The surface that this binder covers on its target, Methyltransferase-like protein 5 from Euryarchaeota, is a patchwork. Loops supply Val50, Ser71, Pro72, Val109, Asp110, Cys116 and Asp117; strands supply Thr74, Glu98 and Leu100; a short helical stretch adds Gly113 and Leu114. Greasy patches therefore lie close to three acids, Glu98, Asp110 and Asp117, and a good partner has to satisfy both.

The binder is a nanobody, a single antibody domain that grips with three loops, CDR1, CDR2 and CDR3. Residues are numbered sequentially along each chain shown.

Target sequence: MNLRHLEMRLERLAGFERPTTRLEQYQTPAPVAARLLHHAAMQGAIEGRVVSDLGCGTGILACGAALLGASPVTGIDIDPAAIAVARRNAETLGVSVEFLVADVRDPGVDWAGLACDTVVMNPPFGAQKAHADRPFIDRALELAGEVYGIFNEGSTPFVAAYTEGRATVEEVIRCAFPMKRTFAHHRKDRVDITVEVIHLRRI

Starting binder sequence: QVQLQESGGGLVQPGGSLRLSCAASGSISRFYYVGWYRQAPGKQRELVAAIYREGTTRYADSVKGRFTISRDNAKNTVYLQMNSLKPEDTAVYYCTAFSLSLSKSYWGQGTQVTVSS

Computed backbone of the complex, before any changes:
């Protein structure tokens, strides 16, 4: 499956029904999800691999990984309502994804038993709580030797510093895409949003 | 709650083979995966092999091509066929099962495998 075909398949997925700002619930745009997953697949990190999606939300990364031949795929999110949408999205695509409602910070989960080959994630950017991505980065590096995460533009130096001695930054892909912005007084044309897809390899 | 009991360990010469069995007291088909870990003296417990509910298998690099995991869901039994055994494979081998819904691992008591001349 090429990048364009993957993007088209992911574009049809349902988003959050009642997104909450506190949880930074925002569906990953299909172009970004497809770019991350296609890149990871070209690196051999997806097909035939055990993949986890940390903070999976409505499951776009998990479902895309399953489309590209990951098996099993597990989506993990604190919000059971988001996971309910993710299950429906997996059914819509005809893929098999396992789901777990859990907080990535919960020490009561046997995380060692969830070790996998690859983590994909779009963690919170920290708009509501400083360093909200750190528990996700820590858990991802505990679970897998290969981690692909979506971060805000400019995040790479901070991620590299935070993970020093635990992982290396193997590659950074900048993704720019238009996003409609709504203002109270007038409609503005699309605003380009830039994110960084960061590939971490555990030392 | 499930109980796991390993059998089939023992003493074998280098290059030999053993087949480990793990009998479960309940259904193994509901677990996210079932598998084998091992622990050598003075070392940490490490994954040897796992078979996931949908049939995918995972192996430690040190055993790929030599070990084969399989299961019989009707008999609630997991197997580990160990071929071309090396002294480095000497360890206690533990059967394990992981429940995704409970986020918890279950462990057997272990069976000793010793590879020695």
């Amino acid at each position: 499956m090429n990048l364009r075909h993957l993007e088209m398949r992911l574009e049809r997925l349902a988003g959050f029904e009642r997104p909450t700002t506190r949880l930074e619930q925002y569906q990953t745009p299909a172009p970004v999800a497809a770019r991350l997953l296609h890149h990871a697949a070209m690196q051999g990190a997806i097909e035939g691999r055990v993949v986890s999606d940390l903070g999976c939300g409505t499951g776009i990364l998990a479902c895309g990984a399953a489309l590209l031949g990951a098996s099993p795929v597990t989506g993990i999110d604190i919000d059971p309502a988001a996971i309910a949408v993710a299950r429906r999205n997996a059914e819509t695509l005809g893929v098999s994804v396992e789901f777990l409602v859990a907080d990535v910070r919960d020490p009561g989960v046997d995380w060692a038993g969830l070790a996998c080959d690859t983590v994909v994630m779009n963690p919170p950017f920290g708009a509501q709580k400083a360093h909200a991505d750190r528990p996700f980065i820590d858990r991802a590096l505990e679970l897998a030797g290969e981690v692909y995460g979506i971060f805000n533009e400019g995040s790479t130096p901070f991620v590299a510093a935070y993970t020093e001695g635990r992982a290396t930054v193997e590659e950074v892909i900048r993704c720019a895409f238009p996003m409609k912005r709504t203002f109270a007084h007038h409609r503005k044309d699309r605003v380009d949003i830039t994110v960084e897809v960061i590939h971490l390899r555990r030392i | 709650q499930v109980q796991l009991q390993e059998s089939g360990g023992g003493l074998v010469q280098p290059g030999g083979s053993l087949r480990l069995s793990c009998a479960a007291s309940g259904s193994i088909s509901r677990f996210y995966y079932v598998g084998w870990y091992r622990q050598a003296p003075g070392k940490q417990r490490e994954l040897v092999a796992a078979i996931y509910r949908e049939g995918t298998t995972r192996y430690a690099d040190s055993v790929k091509g030599r070990f084969t995991i399989s299961r019989d869901n009707a008999k609630n039994t997991v197997y580990l066929q160990m071929n071309s055994l090396k002294p480095e494979d000497t360890a206690v081998y533990y059967c394990t099962a992981f429940s995704l819904s409970l986020s918890k691992s279950y462990w057997g008591q272990g069976t000793q495998v010793t590879v020695s001349s």

The structures here are computed, and so is every effect on binding, which was judged from a structure prediction model's scoring of the interface; nothing was measured, and whether any of these designs really binds is unknown.

In the starting model, CDR1 placed the binder's Tyr32 against Pro72 and Glu98, with a hydrogen bond to Thr74, and Tyr33 against Gly113. In CDR2, Tyr52 covered Val50 and Pro72, Arg53 paired with Glu98, Glu54 and Thr56 met Ser71 and Pro72, and Arg58 paired with Asp117. In CDR3, Phe98 covered Asp110, Gly113 and Leu114, Leu100 met Glu98 and Leu100 of the target, and Ser103 and Ser105 bonded to Asp110. Each variant below was built on the running best, which at first was this design.

## Variant 1: arginine 58 to lysine, serine 105 to asparagine

Predicted affinity for the variant with arginine 58 to lysine and serine 105 to asparagine went down sharply, and the running best stayed as it was. Arg58 had lain against Val50 and Cys116 while forming a salt bridge with Asp117. Ser105 had bonded to Asp110 through both its backbone and its side chain. With both edits in place, the model no longer settled on a reliable placement. Lysine keeps the positive charge and asparagine stays polar, so neither charge nor polarity alone seems to have been enough, though the pair cannot show which edit did the harm.

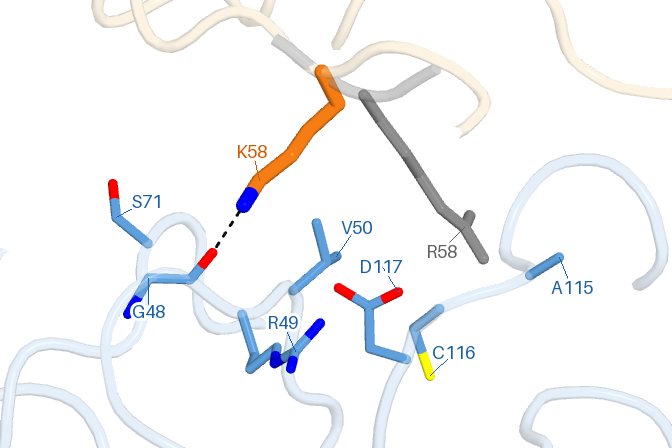
Arginine 58 (gray) changed to lysine (orange), near the target's Val50, Cys116 and Asp117 (blue). These views use one predicted model apiece and draw its polar contacts as dashes; the description keeps to bonds found in a majority of the models.

## Variant 2: tyrosine 52 to leucine, leucine 100 to phenylalanine

Tyrosine 52 to leucine with leucine 100 to phenylalanine: a much worse binder, by prediction, and neither edit was kept. Tyr52 had rested on Val50 and Pro72, and the binder's Leu100 on the target's Glu98 and Leu100. The variant had no dependable pose from which to read new contacts. One edit removed an aromatic ring and the other added one, so a change of shape at either site may have been at fault; the two were not separated.

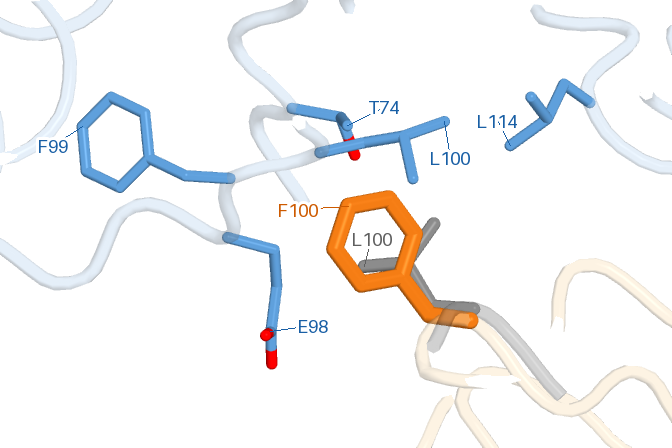
Leucine 100 to phenylalanine, laid onto the earlier design's pose beside the target's Glu98 and Leu100.

## Variant 3: arginine 53 to serine, arginine 58 to tyrosine

The modeled complex suggested that arginine 53 to serine with arginine 58 to tyrosine, versus the running best, greatly loosened binding to the target. The design before it was retained. Arg53 had formed a salt bridge with Glu98, and Arg58 another with Asp117. Serine and tyrosine carry no positive charge, so both acids lost their partners, which probably contributed to the failure. The binder's position was too uncertain for any replacement contacts to be trusted.

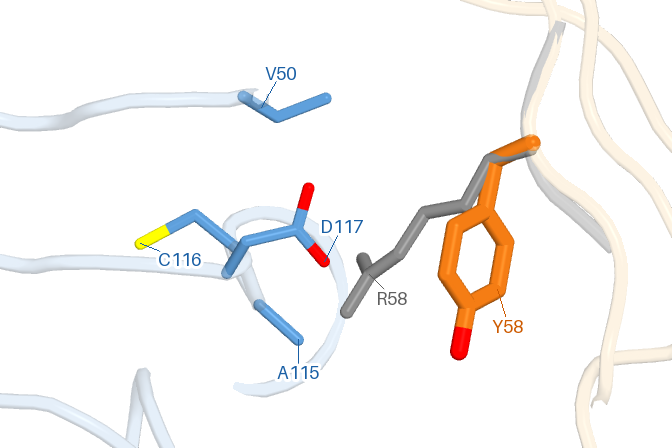
Arginine 58 to tyrosine, laid onto the earlier design's pose near the target's Val50, Cys116 and Asp117.

## Variant 4: tyrosine 52 to leucine, glutamate 54 to leucine

With tyrosine 52 to leucine and glutamate 54 to leucine engineered in, the target was predicted to find the binder a far looser partner. Both edits were dropped. Tyr52 had covered Val50 and Pro72; Glu54 had touched Pro72 and hydrogen-bonded to Ser71. Leucine cannot make that side-chain hydrogen bond, and it lacks tyrosine's ring. Either loss could have mattered, and no trustworthy arrangement emerged to decide between them.

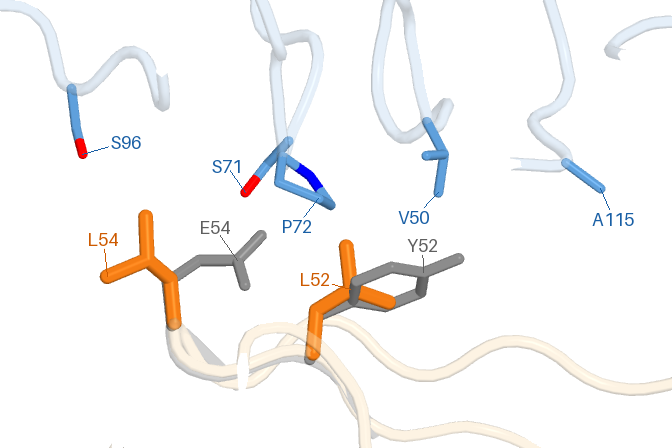
Tyrosine 52 and glutamate 54, both to leucine, laid onto the earlier design's pose near the target's Val50, Ser71 and Pro72.

## Variant 5: tyrosine 52 to isoleucine, arginine 58 to serine

With tyrosine 52 to isoleucine and arginine 58 to serine present, the binder's hold on the target was expected to loosen greatly, so the running best did not change. The tyrosine's contacts with Val50 and Pro72 and the arginine's with Val50, Cys116 and Asp117 were all put at risk together. Serine is small and uncharged, and so could neither fill arginine's space nor answer Asp117. That is a likely part of the loss, but isoleucine's share remains unknown, as the model offered no firm pose.

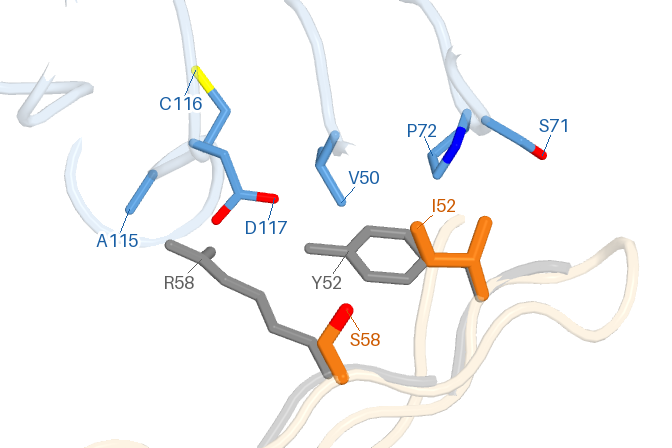
Tyrosine 52 to isoleucine and arginine 58 to serine, laid onto the earlier design's pose near the target's Val50, Pro72 and Asp117.

## Variant 6: tyrosine 52 to proline, arginine 58 to tyrosine

Predicted affinity for the variant with tyrosine 52 to proline and arginine 58 to tyrosine went down by a large margin. Neither edit was carried forward. Proline is smaller than tyrosine and has no aromatic ring to lay over Val50 and Pro72, while tyrosine at 58 has no charge to offer Asp117. Both changes plausibly hurt, but the prediction was again too unsure of the binder's position to apportion the damage.

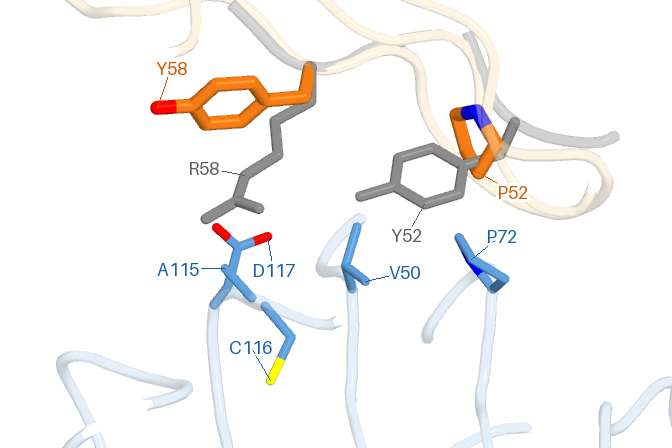
Tyrosine 52 to proline and arginine 58 to tyrosine, laid onto the earlier design's pose near the target's Val50, Pro72 and Asp117.

## Variant 7: serine 103 to leucine, lysine 104 to arginine

Serine 103 to leucine with lysine 104 to arginine: a better binder, by prediction, and both edits entered the running best. The listed contacts hardly moved. Residue 103 still lay against Val109 and kept its backbone-to-backbone hydrogen bond with Asp110, and residue 104 still only grazed Asp110. Leucine offers more greasy surface to Val109, which may have helped, but the contacts do not account for the gain or divide it between the edits.

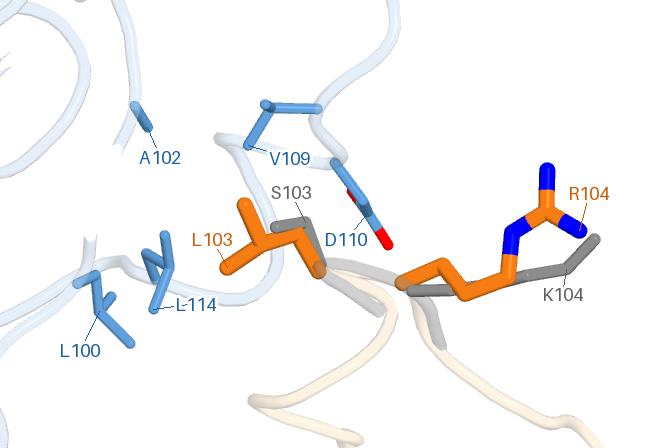
Serine 103 to leucine and lysine 104 to arginine, near the target's Val109 and Asp110.

## Variant 8: leucine 100 to phenylalanine, leucine 103 to proline

The modeled complex suggested that leucine 100 to phenylalanine with leucine 103 to proline, versus the running best, loosened binding to the target severely. Leu100 and Leu103 both stayed. They had touched the target's Glu98 and Leu100, and its Val109, respectively, with residue 103 also bonded through its backbone to Asp110. Proline restricts the backbone, which could have disturbed that stretch of CDR3. Phenylalanine may have been at fault too, and no clear pose survived to settle it.

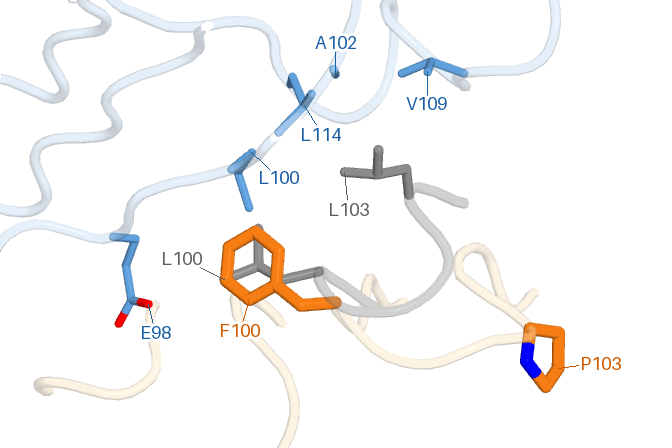
Leucine 100 to phenylalanine and leucine 103 to proline, laid onto the earlier design's pose near the target's Glu98, Leu100 and Val109.

## Variant 9: leucine 103 to serine

With leucine 103 to serine engineered in, the target was predicted to find the binder a looser partner, and leucine was kept. This single edit restored the original residue while leaving Arg104 in place. Serine made the same listed contacts as leucine, with Val109 and with the backbone of Asp110. Its smaller, more polar side chain may have suited Val109 less well, but the contacts themselves show no difference. In this setting, at least, leucine was favored.

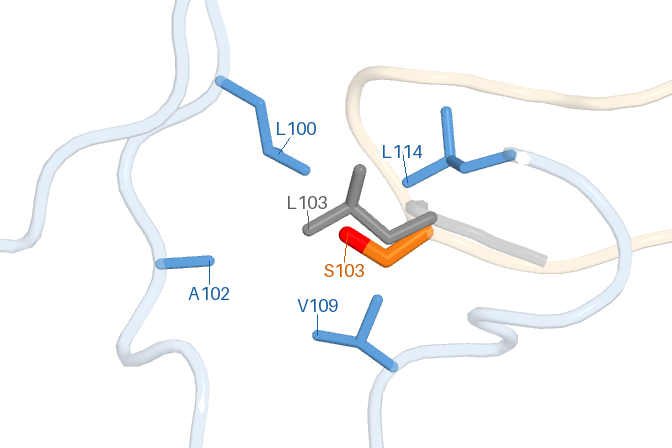
Leucine 103 to serine, near the target's Leu100 and Val109.

## Variant 10: glutamate 54 to alanine

With glutamate 54 to alanine present, the binder's hold on the target was expected to tighten, and the edit joined the running best. On paper the interface shrank: the hydrogen bond to Ser71 and the contact with Pro72 disappeared, alanine only brushed Ser71, and neighboring Thr56 lost its contact with Pro72. The contacts therefore do not explain the gain. Perhaps a charged side chain was poorly repaid by neutral Ser71 and Pro72.

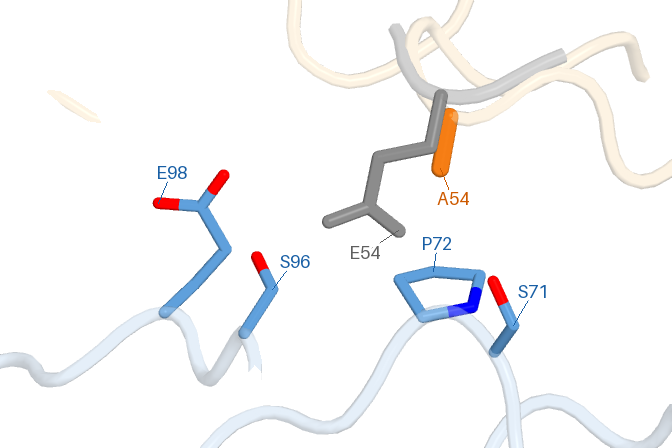
Glutamate 54 to alanine, near the target's Ser71 and Pro72.

## Variant 11: tyrosine 33 to histidine, leucine 103 to serine

Predicted affinity for the variant with tyrosine 33 to histidine and leucine 103 to serine went up, and both edits were carried forward. Histidine kept the side-chain hydrogen bond to the backbone of Gly113 but gave up tyrosine's broader contact there. Ser103 kept Val109 and the backbone bond to Asp110, losing only leucine's contact with the target's Leu100. Elsewhere, the binder's Leu100 gained Thr74, while Arg58 touched Asp117 less closely. Serine at 103 had looked worse when tested alone, but Glu54 was then still present, so the gain cannot be firmly assigned to histidine.

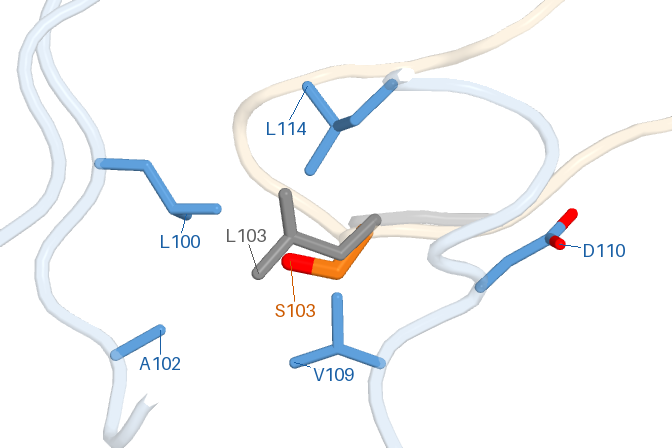
Leucine 103 to serine, near the target's Leu100, Val109 and Asp110.

## Variant 12: phenylalanine 98 to aspartate, serine 105 to proline

Phenylalanine 98 to aspartate with serine 105 to proline: a much worse binder, by prediction, and the running best stood. Phe98 had covered Asp110, Gly113 and Leu114, and Ser105 had bonded to Asp110 through backbone and side chain. Aspartate would bring a negative charge toward Asp110 and replace a greasy ring, a probable source of trouble. Proline also lacks serine's hydroxyl, and without a reliable pose the two effects stayed entangled.

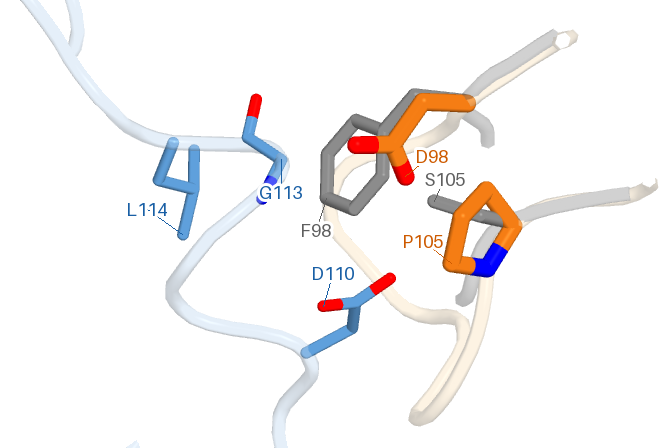
Phenylalanine 98 to aspartate and serine 105 to proline, laid onto the earlier design's pose near the target's Asp110, Gly113 and Leu114.

## Variant 13: tyrosine 32 to serine, arginine 53 to glutamine

The modeled complex suggested that tyrosine 32 to serine with arginine 53 to glutamine, versus the running best, loosened binding to the target. Both original residues remained. Tyr32 had covered Pro72, Glu98 and Leu114 and hydrogen-bonded to Thr74; serine merely grazed Glu98. Arg53's salt bridge with Glu98 also shrank to a glancing touch from uncharged glutamine. Arg58 gained contact with Asp117, evidently too little to compensate for the combined loss of bulk and charge.

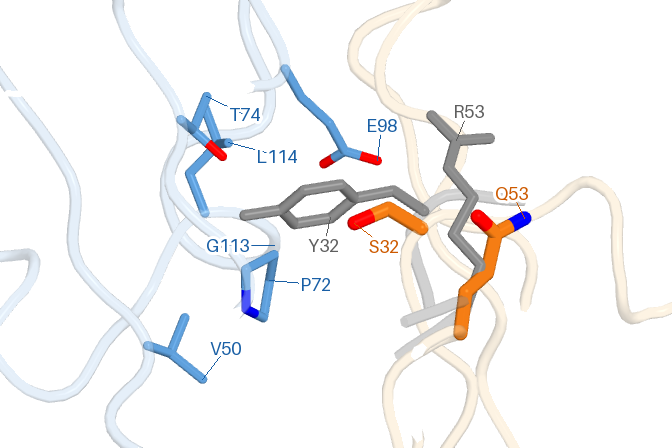
Tyrosine 32 to serine and arginine 53 to glutamine, near the target's Pro72, Thr74, Glu98 and Leu114.

## Variant 14: arginine 58 to glutamate

With arginine 58 to glutamate engineered in, the target was predicted to find the binder a far looser partner, and arginine stayed. In the running best, Arg58 lay against Val50 and Cys116, hydrogen-bonded to the backbones of Ala115 and Cys116, and formed a salt bridge with Asp117. Glutamate instead set a negative charge close to that aspartate. Repulsion in place of attraction is the likely reason, and here only one edit was involved.

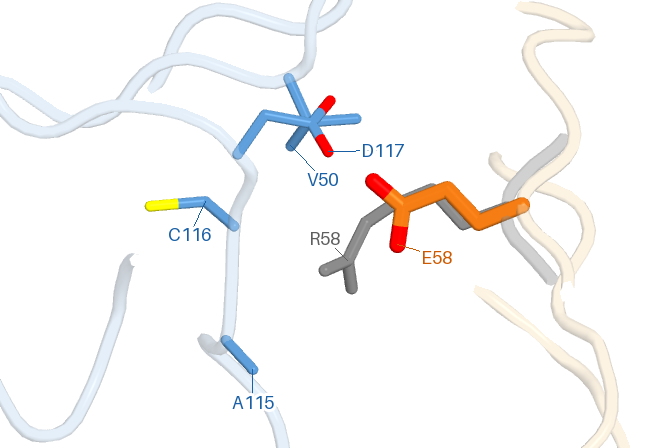
Arginine 58 to glutamate, near the target's Val50, Ala115, Cys116 and Asp117.

## Variant 15: arginine 58 to methionine

With arginine 58 to methionine present, the binder's hold on the target was expected to loosen, so the edit was not adopted. Methionine still covered Val50 and Cys116, but the salt bridge with Asp117 and the hydrogen bonds to the backbones of Ala115 and Cys116 were gone. Greasy contact alone apparently could not replace arginine's polar and charged interactions.

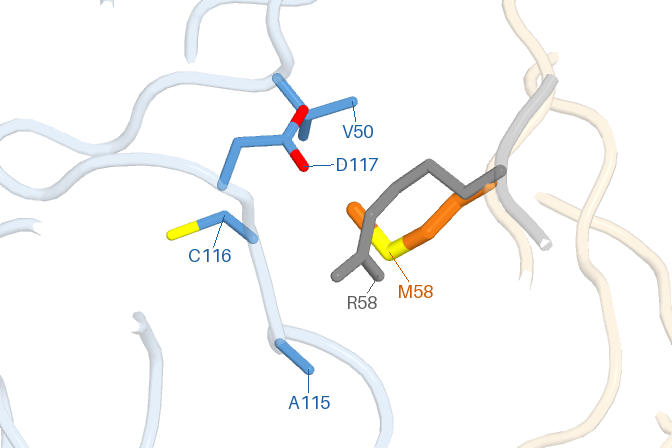
Arginine 58 to methionine, near the target's Val50, Ala115, Cys116 and Asp117.

## Variant 16: tyrosine 32 to phenylalanine

Predicted affinity for the tyrosine 32 to phenylalanine variant stayed about the same, and tyrosine was retained. Phenylalanine still covered Pro72 and Glu98 but lost the hydrogen bond to Thr74 and the contact with Leu114. The aromatic ring, which both residues share, may provide most of what this position needs.

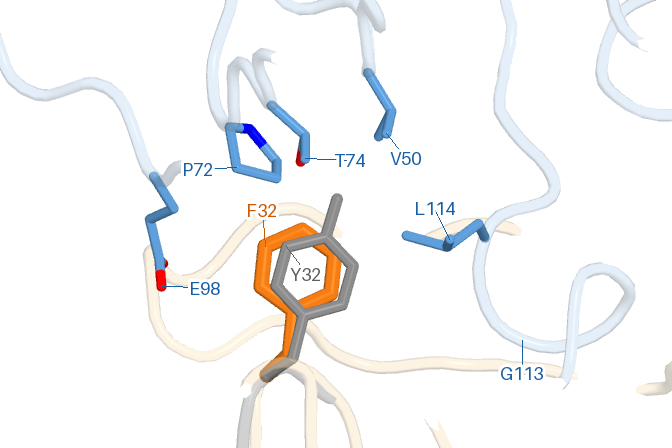
Tyrosine 32 to phenylalanine, near the target's Pro72, Thr74, Glu98 and Leu114.

## Variant 17: tyrosine 32 to phenylalanine, threonine 56 to leucine

Tyrosine 32 to phenylalanine with threonine 56 to leucine: a worse binder, by prediction, and neither edit was kept. Phenylalanine at 32 had been nearly neutral alone, so suspicion falls on leucine 56. Thr56 had hydrogen-bonded through its side chain to the backbone of Ser71, which leucine cannot do; leucine only skimmed Gly48, Val50, Ser71 and Pro72. Arg58 also lost its contacts with Val50 and Cys116 and its bond to the backbone of Ala115.

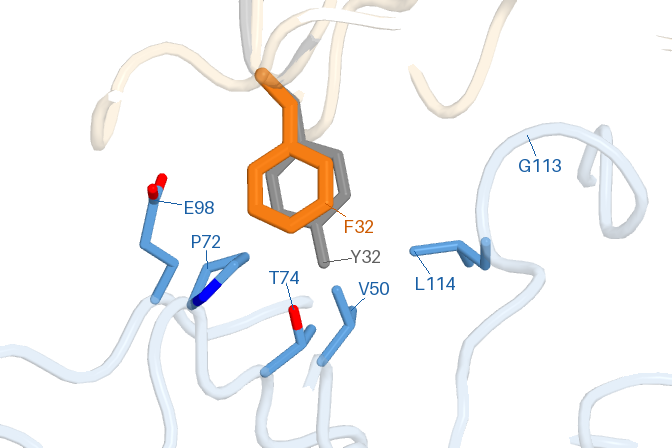
Tyrosine 32 to phenylalanine as it appeared in this variant, near the target's Pro72, Thr74, Glu98 and Leu114.

## The final design

The overall best was the design reached with variant 11. It differs from the start by tyrosine 33 to histidine, glutamate 54 to alanine and lysine 104 to arginine, with serine back at 103. It was predicted to bind far better than the starting design, through a confidently modeled interface.

Final binder sequence: QVQLQESGGGLVQPGGSLRLSCAASGSISRFYHVGWYRQAPGKQRELVAAIYRAGTTRYADSVKGRFTISRDNAKNTVYLQMNSLKPEDTAVYYCTAFSLSLSRSYWGQGTQVTVSS

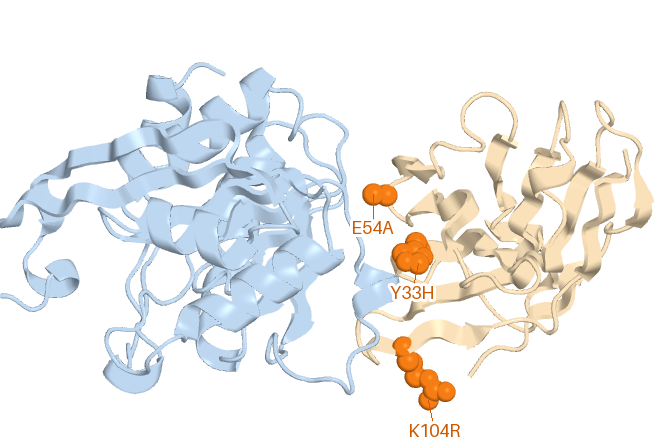
The whole final complex, with the target in pale blue, the binder in pale orange and the side chains that differ from the start as orange spheres.

## What this target wants from a binder

The predictions favor arginine at 58 most clearly. It reaches Val50, Cys116 and Asp117 together; glutamate and methionine each failed alone, and lysine, serine and tyrosine failed in pairs. Above all, avoid a negative charge facing Asp117. Arginine at 53, paired with Glu98, also looks worth keeping, though it was only ever changed alongside another residue.

Position 32 wants an aromatic ring over Pro72 and Glu98, and phenylalanine served about as well as tyrosine. Tyrosine at 52, phenylalanine at 98 and leucine at 100 appear to suit the greasier patches, but their replacements were tested only in pairs. Threonine at 56 and serine at 105 are best left as small, polar partners for Ser71 and Asp110, with the same reservation.

At 54, alanine was favored over glutamate, a reminder that an extra hydrogen bond does not guarantee a better prediction. Histidine at 33 and arginine at 104 came with gains but were never isolated. Position 103 depended on its surroundings: leucine beat serine in one background, yet serine was part of the final design.